Interviewer: The target is a DUF3291 domain-containing protein from Alphaproteobacteria: MFDQPPGHHLAQINVAKSRFDQDDPRFAGFTGKIDAVNAVAERAPGFIWRLKSDAGNALDIQATDDPRFLINMSVWESAEALEDFVWKTIHVKVYDRKAEWFPTLDTPHMAFWWVPVGHEPSVSEGMSKLDSLRLHGPTSEAFGWESLPHVAQWRARRCG

The starting nanobody, numbered sequentially along its chain, is: QVQLQESGGGTVQPGGSLKLSCSAAPETTLEDYVVGWFRQAPGQEREFVAGILSYDGMTYYADSVKGRFTISRDNAMNAVYLQMNSVKAEDTAVYYCAAARNVRNLRKAEYWDYWGQGTQVTVSS

Modelled complex:
């Protein structure tokens, strides 16, 4: 468990490689929901910031040369605020369907770290935190969902 | 059940290059595995060298080899390679190929399920 430092917020990155191109009809269940999920996130208690392009979401932001490699990032006042959004809103319905659109990942695909209030992390910062988690396991610089206060909900969804 | 076979070891001069190969029998589709290289010098524990993920293709390196070694995957040959450039005396070790379906910490040998027999690399002047 890594305690939240004073004057800091929780940053989160998650990555996935889609089974389909973004314009494929088989991906529409995901892409058709993303704006609604993002709108719910932005109104959720404790929401601070999310990664987006001029399109209003992150679907066209490329962290690698692979256009199917998707990245999402957000900042929240606390781990509890993030967990309330993830598990207690329409987000969970999209999350429970993730296997329809994304293969099962074989290593950590989400990472968490503390940022000073007002800081908006870059894609390269978020990717470096995920790399750190994958190489070293959880540390105070970057940690996984197993270090969050409500680990049972994450474990029940097989987030690892 | 996964049988890994290393090859390409040998003697190389400092500053030189060597390419190691890790292959699997045809019944094992190595593309579906996280594959990595570890090395062990006499009297030392196995240490992580490089890894390549199965699905997103991301590669990872120990700090001691970053910029000098390159891991790559050849799905047609059912093989993974370690290209070793600018080798140093400190690179002398037995090199092991390892594979797993689920690795939470790439640097920890206990998270890797299958291991080859090892191939010796000797850097000598």
């Amino acid at each position: 468990m890594f305690d939240q430092p004073p004057g800091h917020h929780l940053a989160q990155i998650n990555v996935a490689k889609s089974r389909f191109d973004q314009d494929d009809p088989r991906f529409a269940g995901f892409t058709g929901k993303i704006d609604a999920v993002n709108a719910v996130a932005e109104r959720a208690p404790g929401f601070i910031w999310r990664l987006k392009s001029d399109a209003g979401n992150a679907l066209d932001i490329q962290a690698t040369d692979d256009p199917r490699f998707l990245i999402n990032m957000s900042v929240w006042e606390s781990a509890e605020a993030l967990e309330d959004f993830v598990w207690k809103t329409i987000h969970v319905k999209v999350y429970d369907r993730k296997a329809e659109w994304f293969p099962t990942l074989d290593t950590p695909h989400m990472a968490f770290w503390w940022v000073p209030v007002g800081h908006e992390p870059s894609v390269s910062e978020g990717m470096s935190k995920l790399d750190s988690l994958r190489l070293h396991g959880p540390t105070s610089e970057a940690f996984g969902w197993e270090s969050l206060p409500h680990v049972a909900q994450w474990r029940a969804r097989r987030c690892g | 059940q996964v049988q890994l076979q290393e090859s390409g070891g040998g003697t190389v001069q400092p500053g030189g290059s060597l390419k190691l190969s890790c292959s699997a029998a045809p019944e094992t589709t190595l593309e579906d595995y996280v594959v990595g290289w570890f090395r062990q010098a006499p009297g030392q524990e196995r240490e992580f060298v490089a890894g390549i993920l199965s699905y997103d293709g991301m590669t990872y390196y120990a700090d001691s080899v970053k910029g000098r070694f390159t891991i790559s995957r050849d799905n047609a040959m059912n093989a993974v390679y370690l290209q070793m450039n600018s080798v140093k005396a400190e690179d002398t070790a037995v090199y092991y190929c390892a594979a797993a379906r689920n690795v939470r910490n790439l640097r920890k040998a206990e998270y890797w399920d299958y291991w080859g027999q090892g191939t010796q690399v000797t850097v000598s002047s």

All structures and binding effects here are computed, not measured. What does R107I, in the binder's CDR3, do?

Designer: Predicted binding is stronger. Arginine hydrogen-bonds to target His136, whereas isoleucine makes a backbone-to-backbone hydrogen bond with target Leu135. Both lie against these two residues, which may suit a compact hydrophobic side chain better. R107I enters the parent sequence, the best design so far.

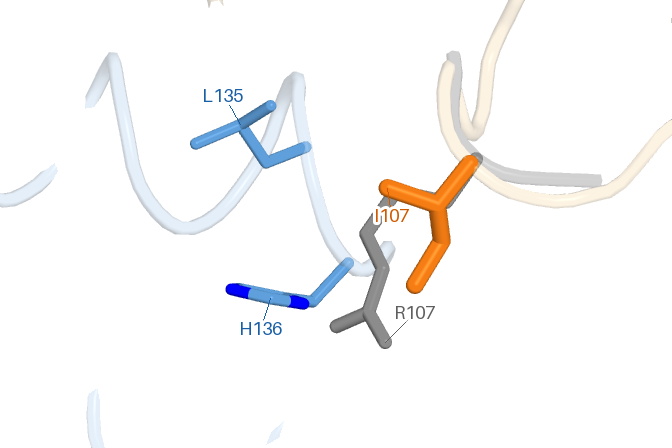
R107I beside target Leu135 and His136, with the old side chain gray, the new one orange and target residues blue. Each close-up shows one of several predicted models, with close polar atoms joined by dashes; only those that persist from model to model count as bonds in the text.

Interviewer: What about D56W, in CDR2?

Designer: It is a poorer predicted binder, so Asp56 stays. Tryptophan still touches target Phe69 and reaches Val15, Ala16 and Leu105, but the salt bridge to target Arg134 disappears, and binder Leu53 and Tyr55 lose some packing. The added nonpolar contact apparently cannot repay those losses.

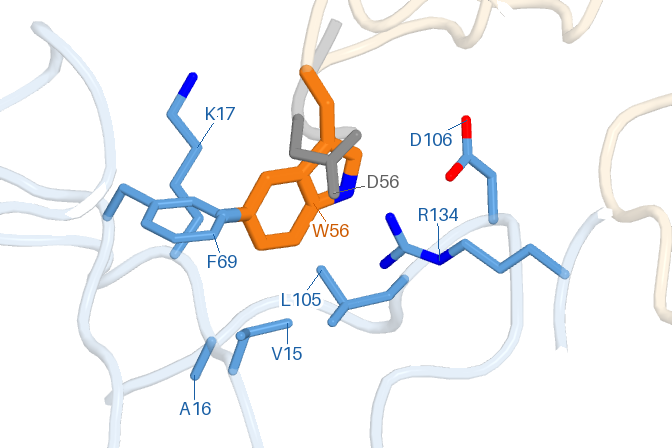
D56W with target Val15, Ala16, Phe69, Leu105 and Arg134.

Interviewer: And D56E/Y60F, both in CDR2?

Designer: The pair is predicted to weaken binding and is dropped. Glu56 keeps the salt bridge and the contact with target Phe69. Phe60 rests on target Asp131, Arg134 and Leu135 as tyrosine does, but lacks the hydroxyl that hydrogen-bonds to the first two. Binder Leu53 also loses contact with Arg134. The hydroxyl is a plausible cause, though this trial cannot separate the mutations.

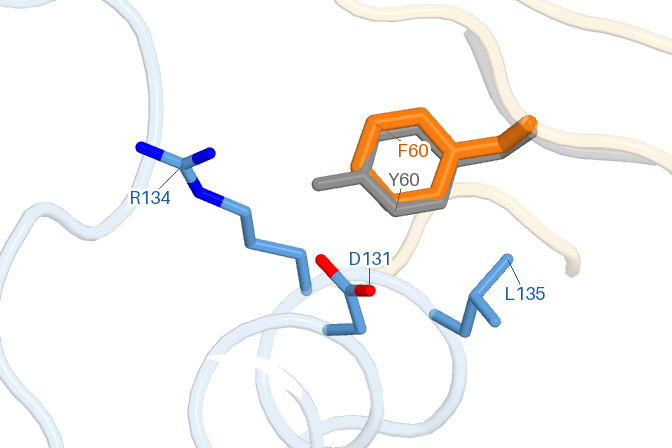
Y60F with target Asp131, Arg134 and Leu135.

Interviewer: How does N105A fare in CDR3?

Designer: It is predicted to bind better and joins the parent sequence. Alanine stays against target His136 but gives up asparagine's hydrogen bond to that residue's backbone. The contacts don't explain the gain; perhaps that bond fails to repay the cost of stripping water from the amide.

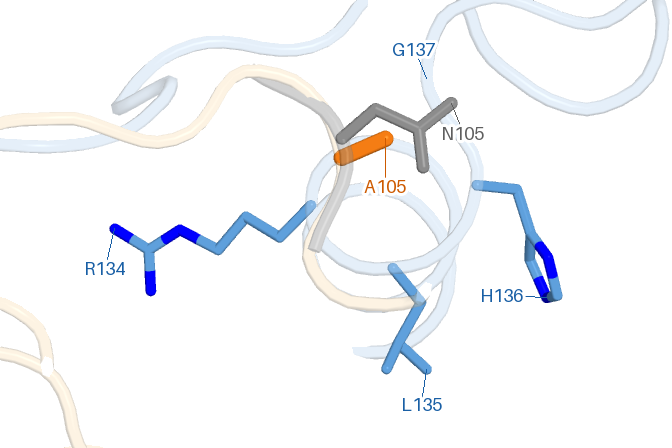
N105A with target Arg134, Leu135, His136 and Gly137.

Interviewer: What happens with V103I, in the same loop?

Designer: Predicted binding is about the same, so Val103 remains. Either residue bonds to target Asp106 backbone to backbone, which needs no particular side chain. Binder Asn102 loses contact with Asp106 at no evident cost.

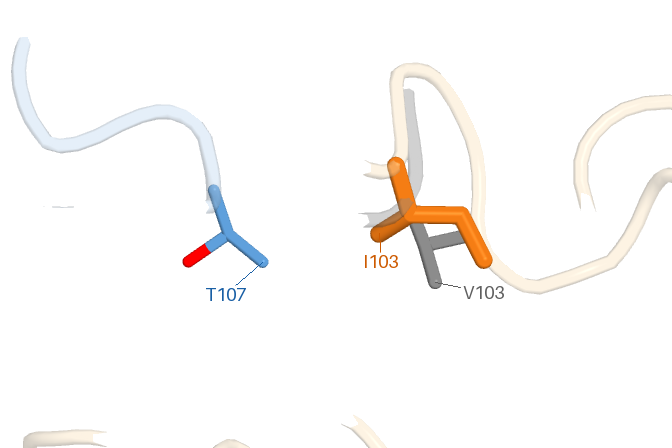
V103I near target Thr107.

Interviewer: What does Y55W do in CDR2?

Designer: It makes little difference to predicted binding and is not kept. Tyrosine touches target Pro103 and has a backbone hydrogen bond with Lys17. Tryptophan instead lies against target Val15, Ala16, Lys17, Leu105 and His109, while binder Val34 and Ser54 lose contacts with target Asp106. Gains and losses may cancel.

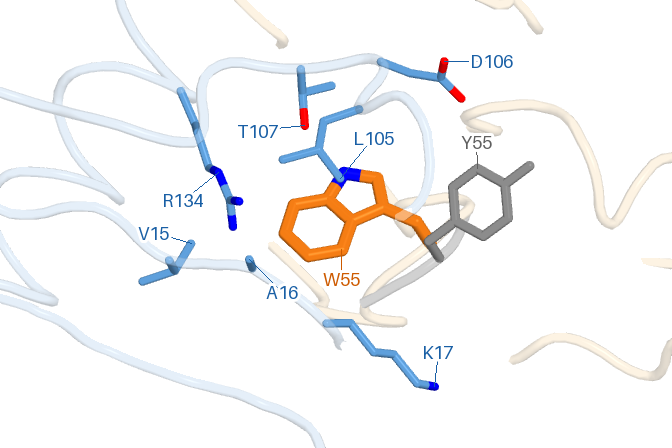
Y55W with target Val15, Ala16, Lys17 and Leu105.

Interviewer: And Y60M?

Designer: The design is less likely to bind, by the model, so Tyr60 stays. Methionine touches target Asp131 and Leu135, but loses the packing against Arg134 and the hydrogen bonds to Asp131 and Arg134. As with phenylalanine, this suggests that those charged residues need a suitably placed polar partner.

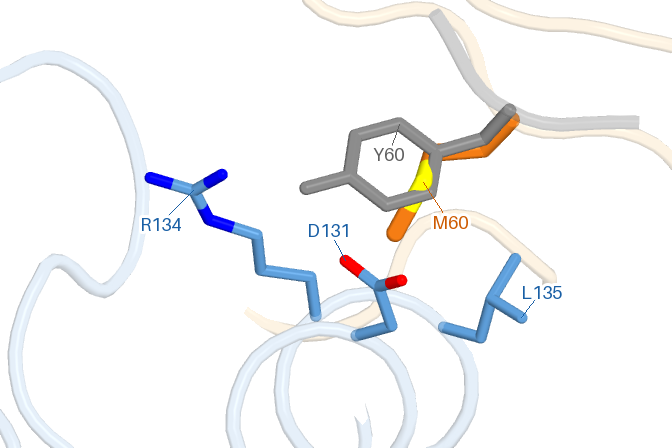
Y60M with target Asp131, Arg134 and Leu135.

Interviewer: What comes of S54Y, also in CDR2?

Designer: Predicted binding hardly moves, and Ser54 is retained. Serine hydrogen-bonds to target Asp106, which tyrosine only grazes, and binder Val34 and Val103 lose their contacts there too. The links to Asp106 therefore seem to contribute little.

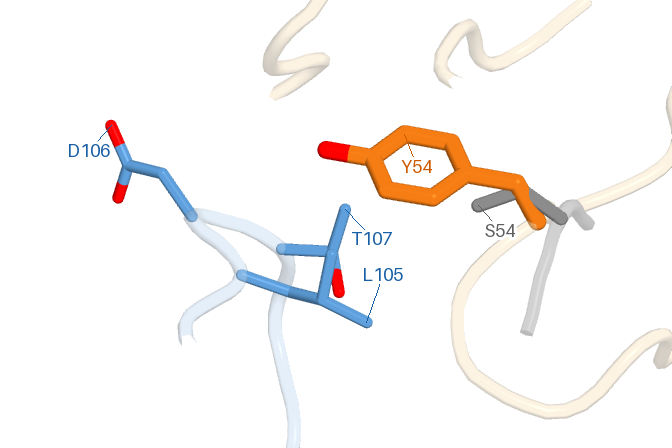
S54Y with target Leu105, Asp106 and Thr107.

Interviewer: How about L106Y, in CDR3?

Designer: Predicted binding is far weaker, so Leu106 stays. Both residues nestle against target Arg134 and Leu135 and pair with their backbones, so the contacts don't account for the drop. Possibly the larger, rigid ring and its hydroxyl fit poorly where leucine sits comfortably.

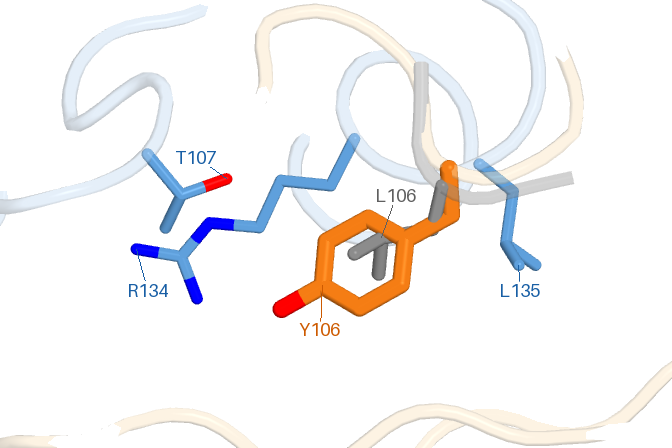
L106Y with target Thr107, Arg134 and Leu135.

Interviewer: What does the trial of Y60W/L106E give?

Designer: A far poorer predicted binder, which is discarded. The model cannot place it reliably, so its contacts are unknown. Tyr60 and Leu106 both sit against target Arg134 and Leu135, and extra bulk at one or a buried charge at the other could disrupt that patch. Neither mutation can be singled out.

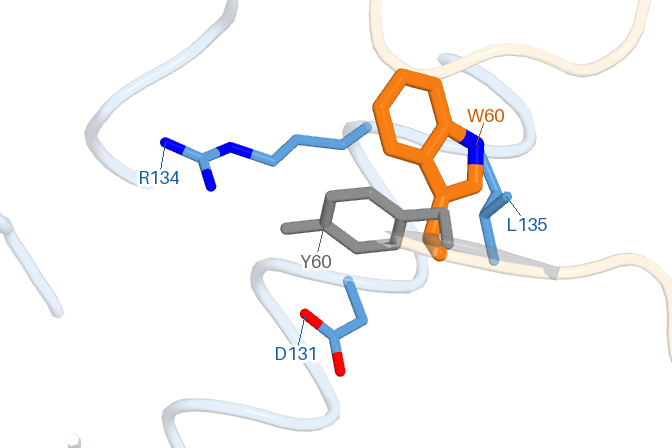
Y60W laid onto the earlier design's pose, with target Asp131, Arg134 and Leu135.

Interviewer: And Y55F?

Designer: It is predicted to bind about as well, leaving the parent sequence unchanged. Phenylalanine preserves the contact with target Pro103 and the backbone hydrogen bond with Lys17, so the hydroxyl appears dispensable in this setting.

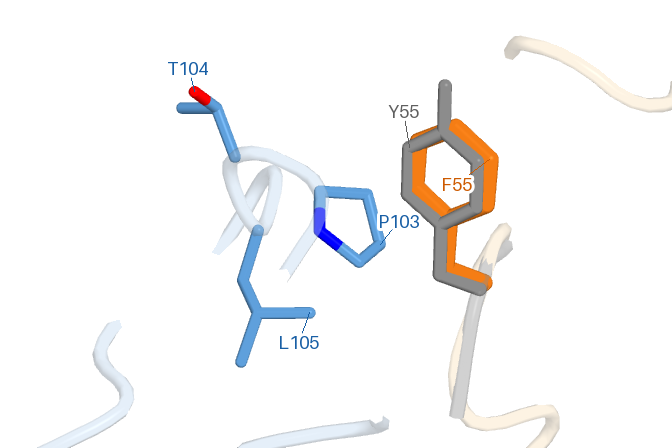
Y55F with target Pro103, Thr104 and Leu105.

Interviewer: What about V103Q?

Designer: Predicted binding is essentially level, and valine stays. The backbone bond to target Asp106 survives, although binder Val34, Ser54 and Asn102 lose contacts with that residue. Since both isoleucine and glutamine are tolerated, this side chain probably matters little.

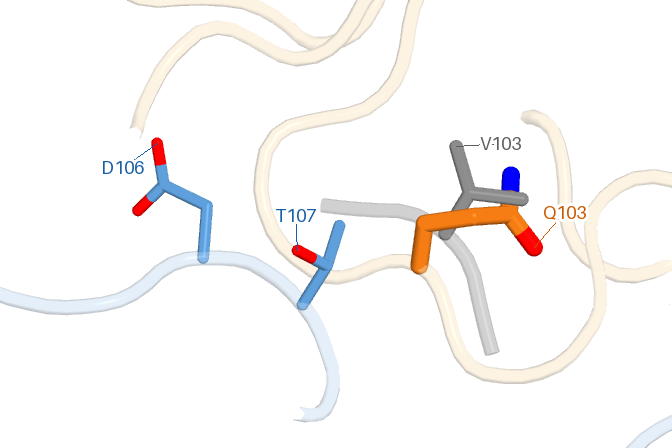
V103Q with target Asp106 and Thr107.

Interviewer: How does R101S, in CDR3, turn out?

Designer: The design is about as likely to bind, by the model, and Arg101 remains. Arginine and serine each merely brush target Asp106, so there seems to be little interaction to lose.

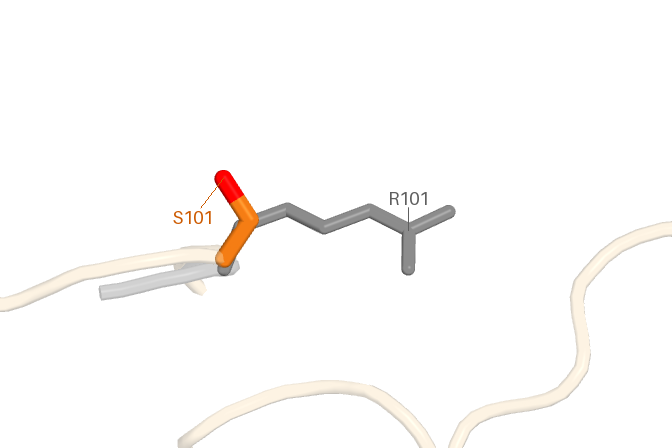
R101S, with no target residue close enough to be drawn.

Interviewer: And D56E/N102G, spanning CDR2 and CDR3?

Designer: Together they are predicted to strengthen binding, and both enter the parent sequence. Like aspartate, Glu56 touches target Phe69 and forms a salt bridge with Arg134. Asn102 leans on target Asp106, whereas glycine only skims Asp106 and Thr107. Binder Tyr55 gains a hydrogen bond to the backbone of target Ser18, while binder Val34 and Ser54 let go of Asp106.

Glutamate's reach or glycine's flexibility may let the loops settle differently, but neither is tested alone. The result does add to the suspicion that Y60F is the liability in D56E/Y60F.

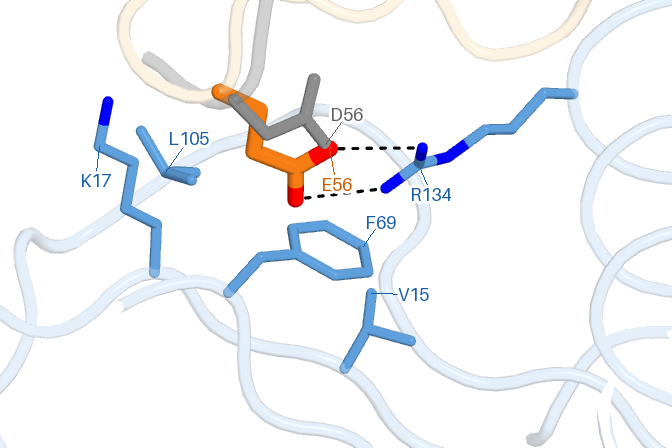
D56E with target Val15, Lys17, Phe69, Leu105 and Arg134.

Interviewer: What happens with Y55F/Y60D?

Designer: It is predicted to bind far worse and is set aside. No dependable bound structure emerges to show the new contacts. Aspartate removes Tyr60's ring and may repel target Asp131, making it the likelier cause. However, Y55F now removes the hydroxyl that bonds to target Ser18, so its earlier neutrality may not hold.

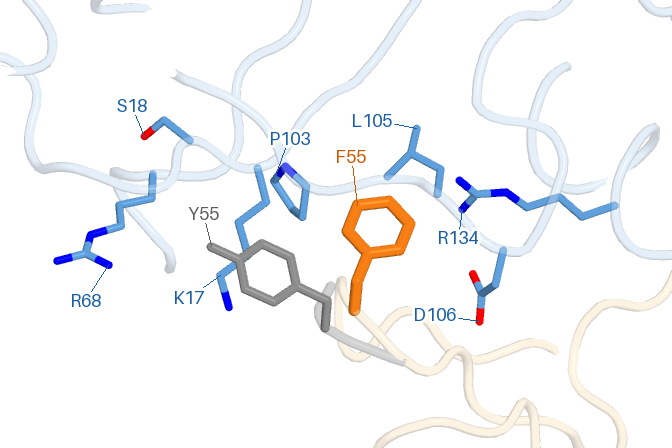
Y55F with target Lys17, Ser18, Pro103 and Leu105.

Interviewer: Which design is best overall?

Designer: The one carrying D56E/N102G/N105A/R107I, a far better predicted binder than the start, with a confidently modelled interface: QVQLQESGGGTVQPGGSLKLSCSAAPETTLEDYVVGWFRQAPGQEREFVAGILSYEGMTYYADSVKGRFTISRDNAMNAVYLQMNSVKAEDTAVYYCAAARGVRALIKAEYWDYWGQGTQVTVSS

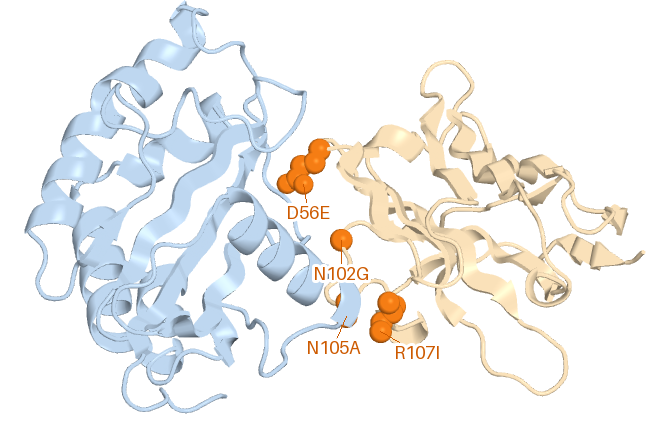
The whole final complex, with the target pale blue, the binder pale orange and side chains that differ from the start as orange spheres.

Interviewer: What does this target want from a binder?

Designer: The predictions favor a close fit around target Asp131, Arg134, Leu135 and His136. On the binder, that means tyrosine at 60 for its ring and hydroxyl, an acidic residue at 56 to pair with target Arg134, and leucine at 106. They also favor small alanine at 105 and hydrophobic isoleucine at 107, with the backbones of 106 and 107 bonding to the target's. Glycine at 102 is favored in combination with Glu56.

Binder Phe48, in the framework, and Leu53 add packing against target Leu135 and Arg134 respectively, and an aromatic residue at 55 meets the region around target Lys17. Binder positions 54, 101 and 103 tolerate the mutations tried. The predictions argue against replacing Tyr60, trading the salt bridge at 56 for bulk, or putting a large ring, and possibly a charge, at 106.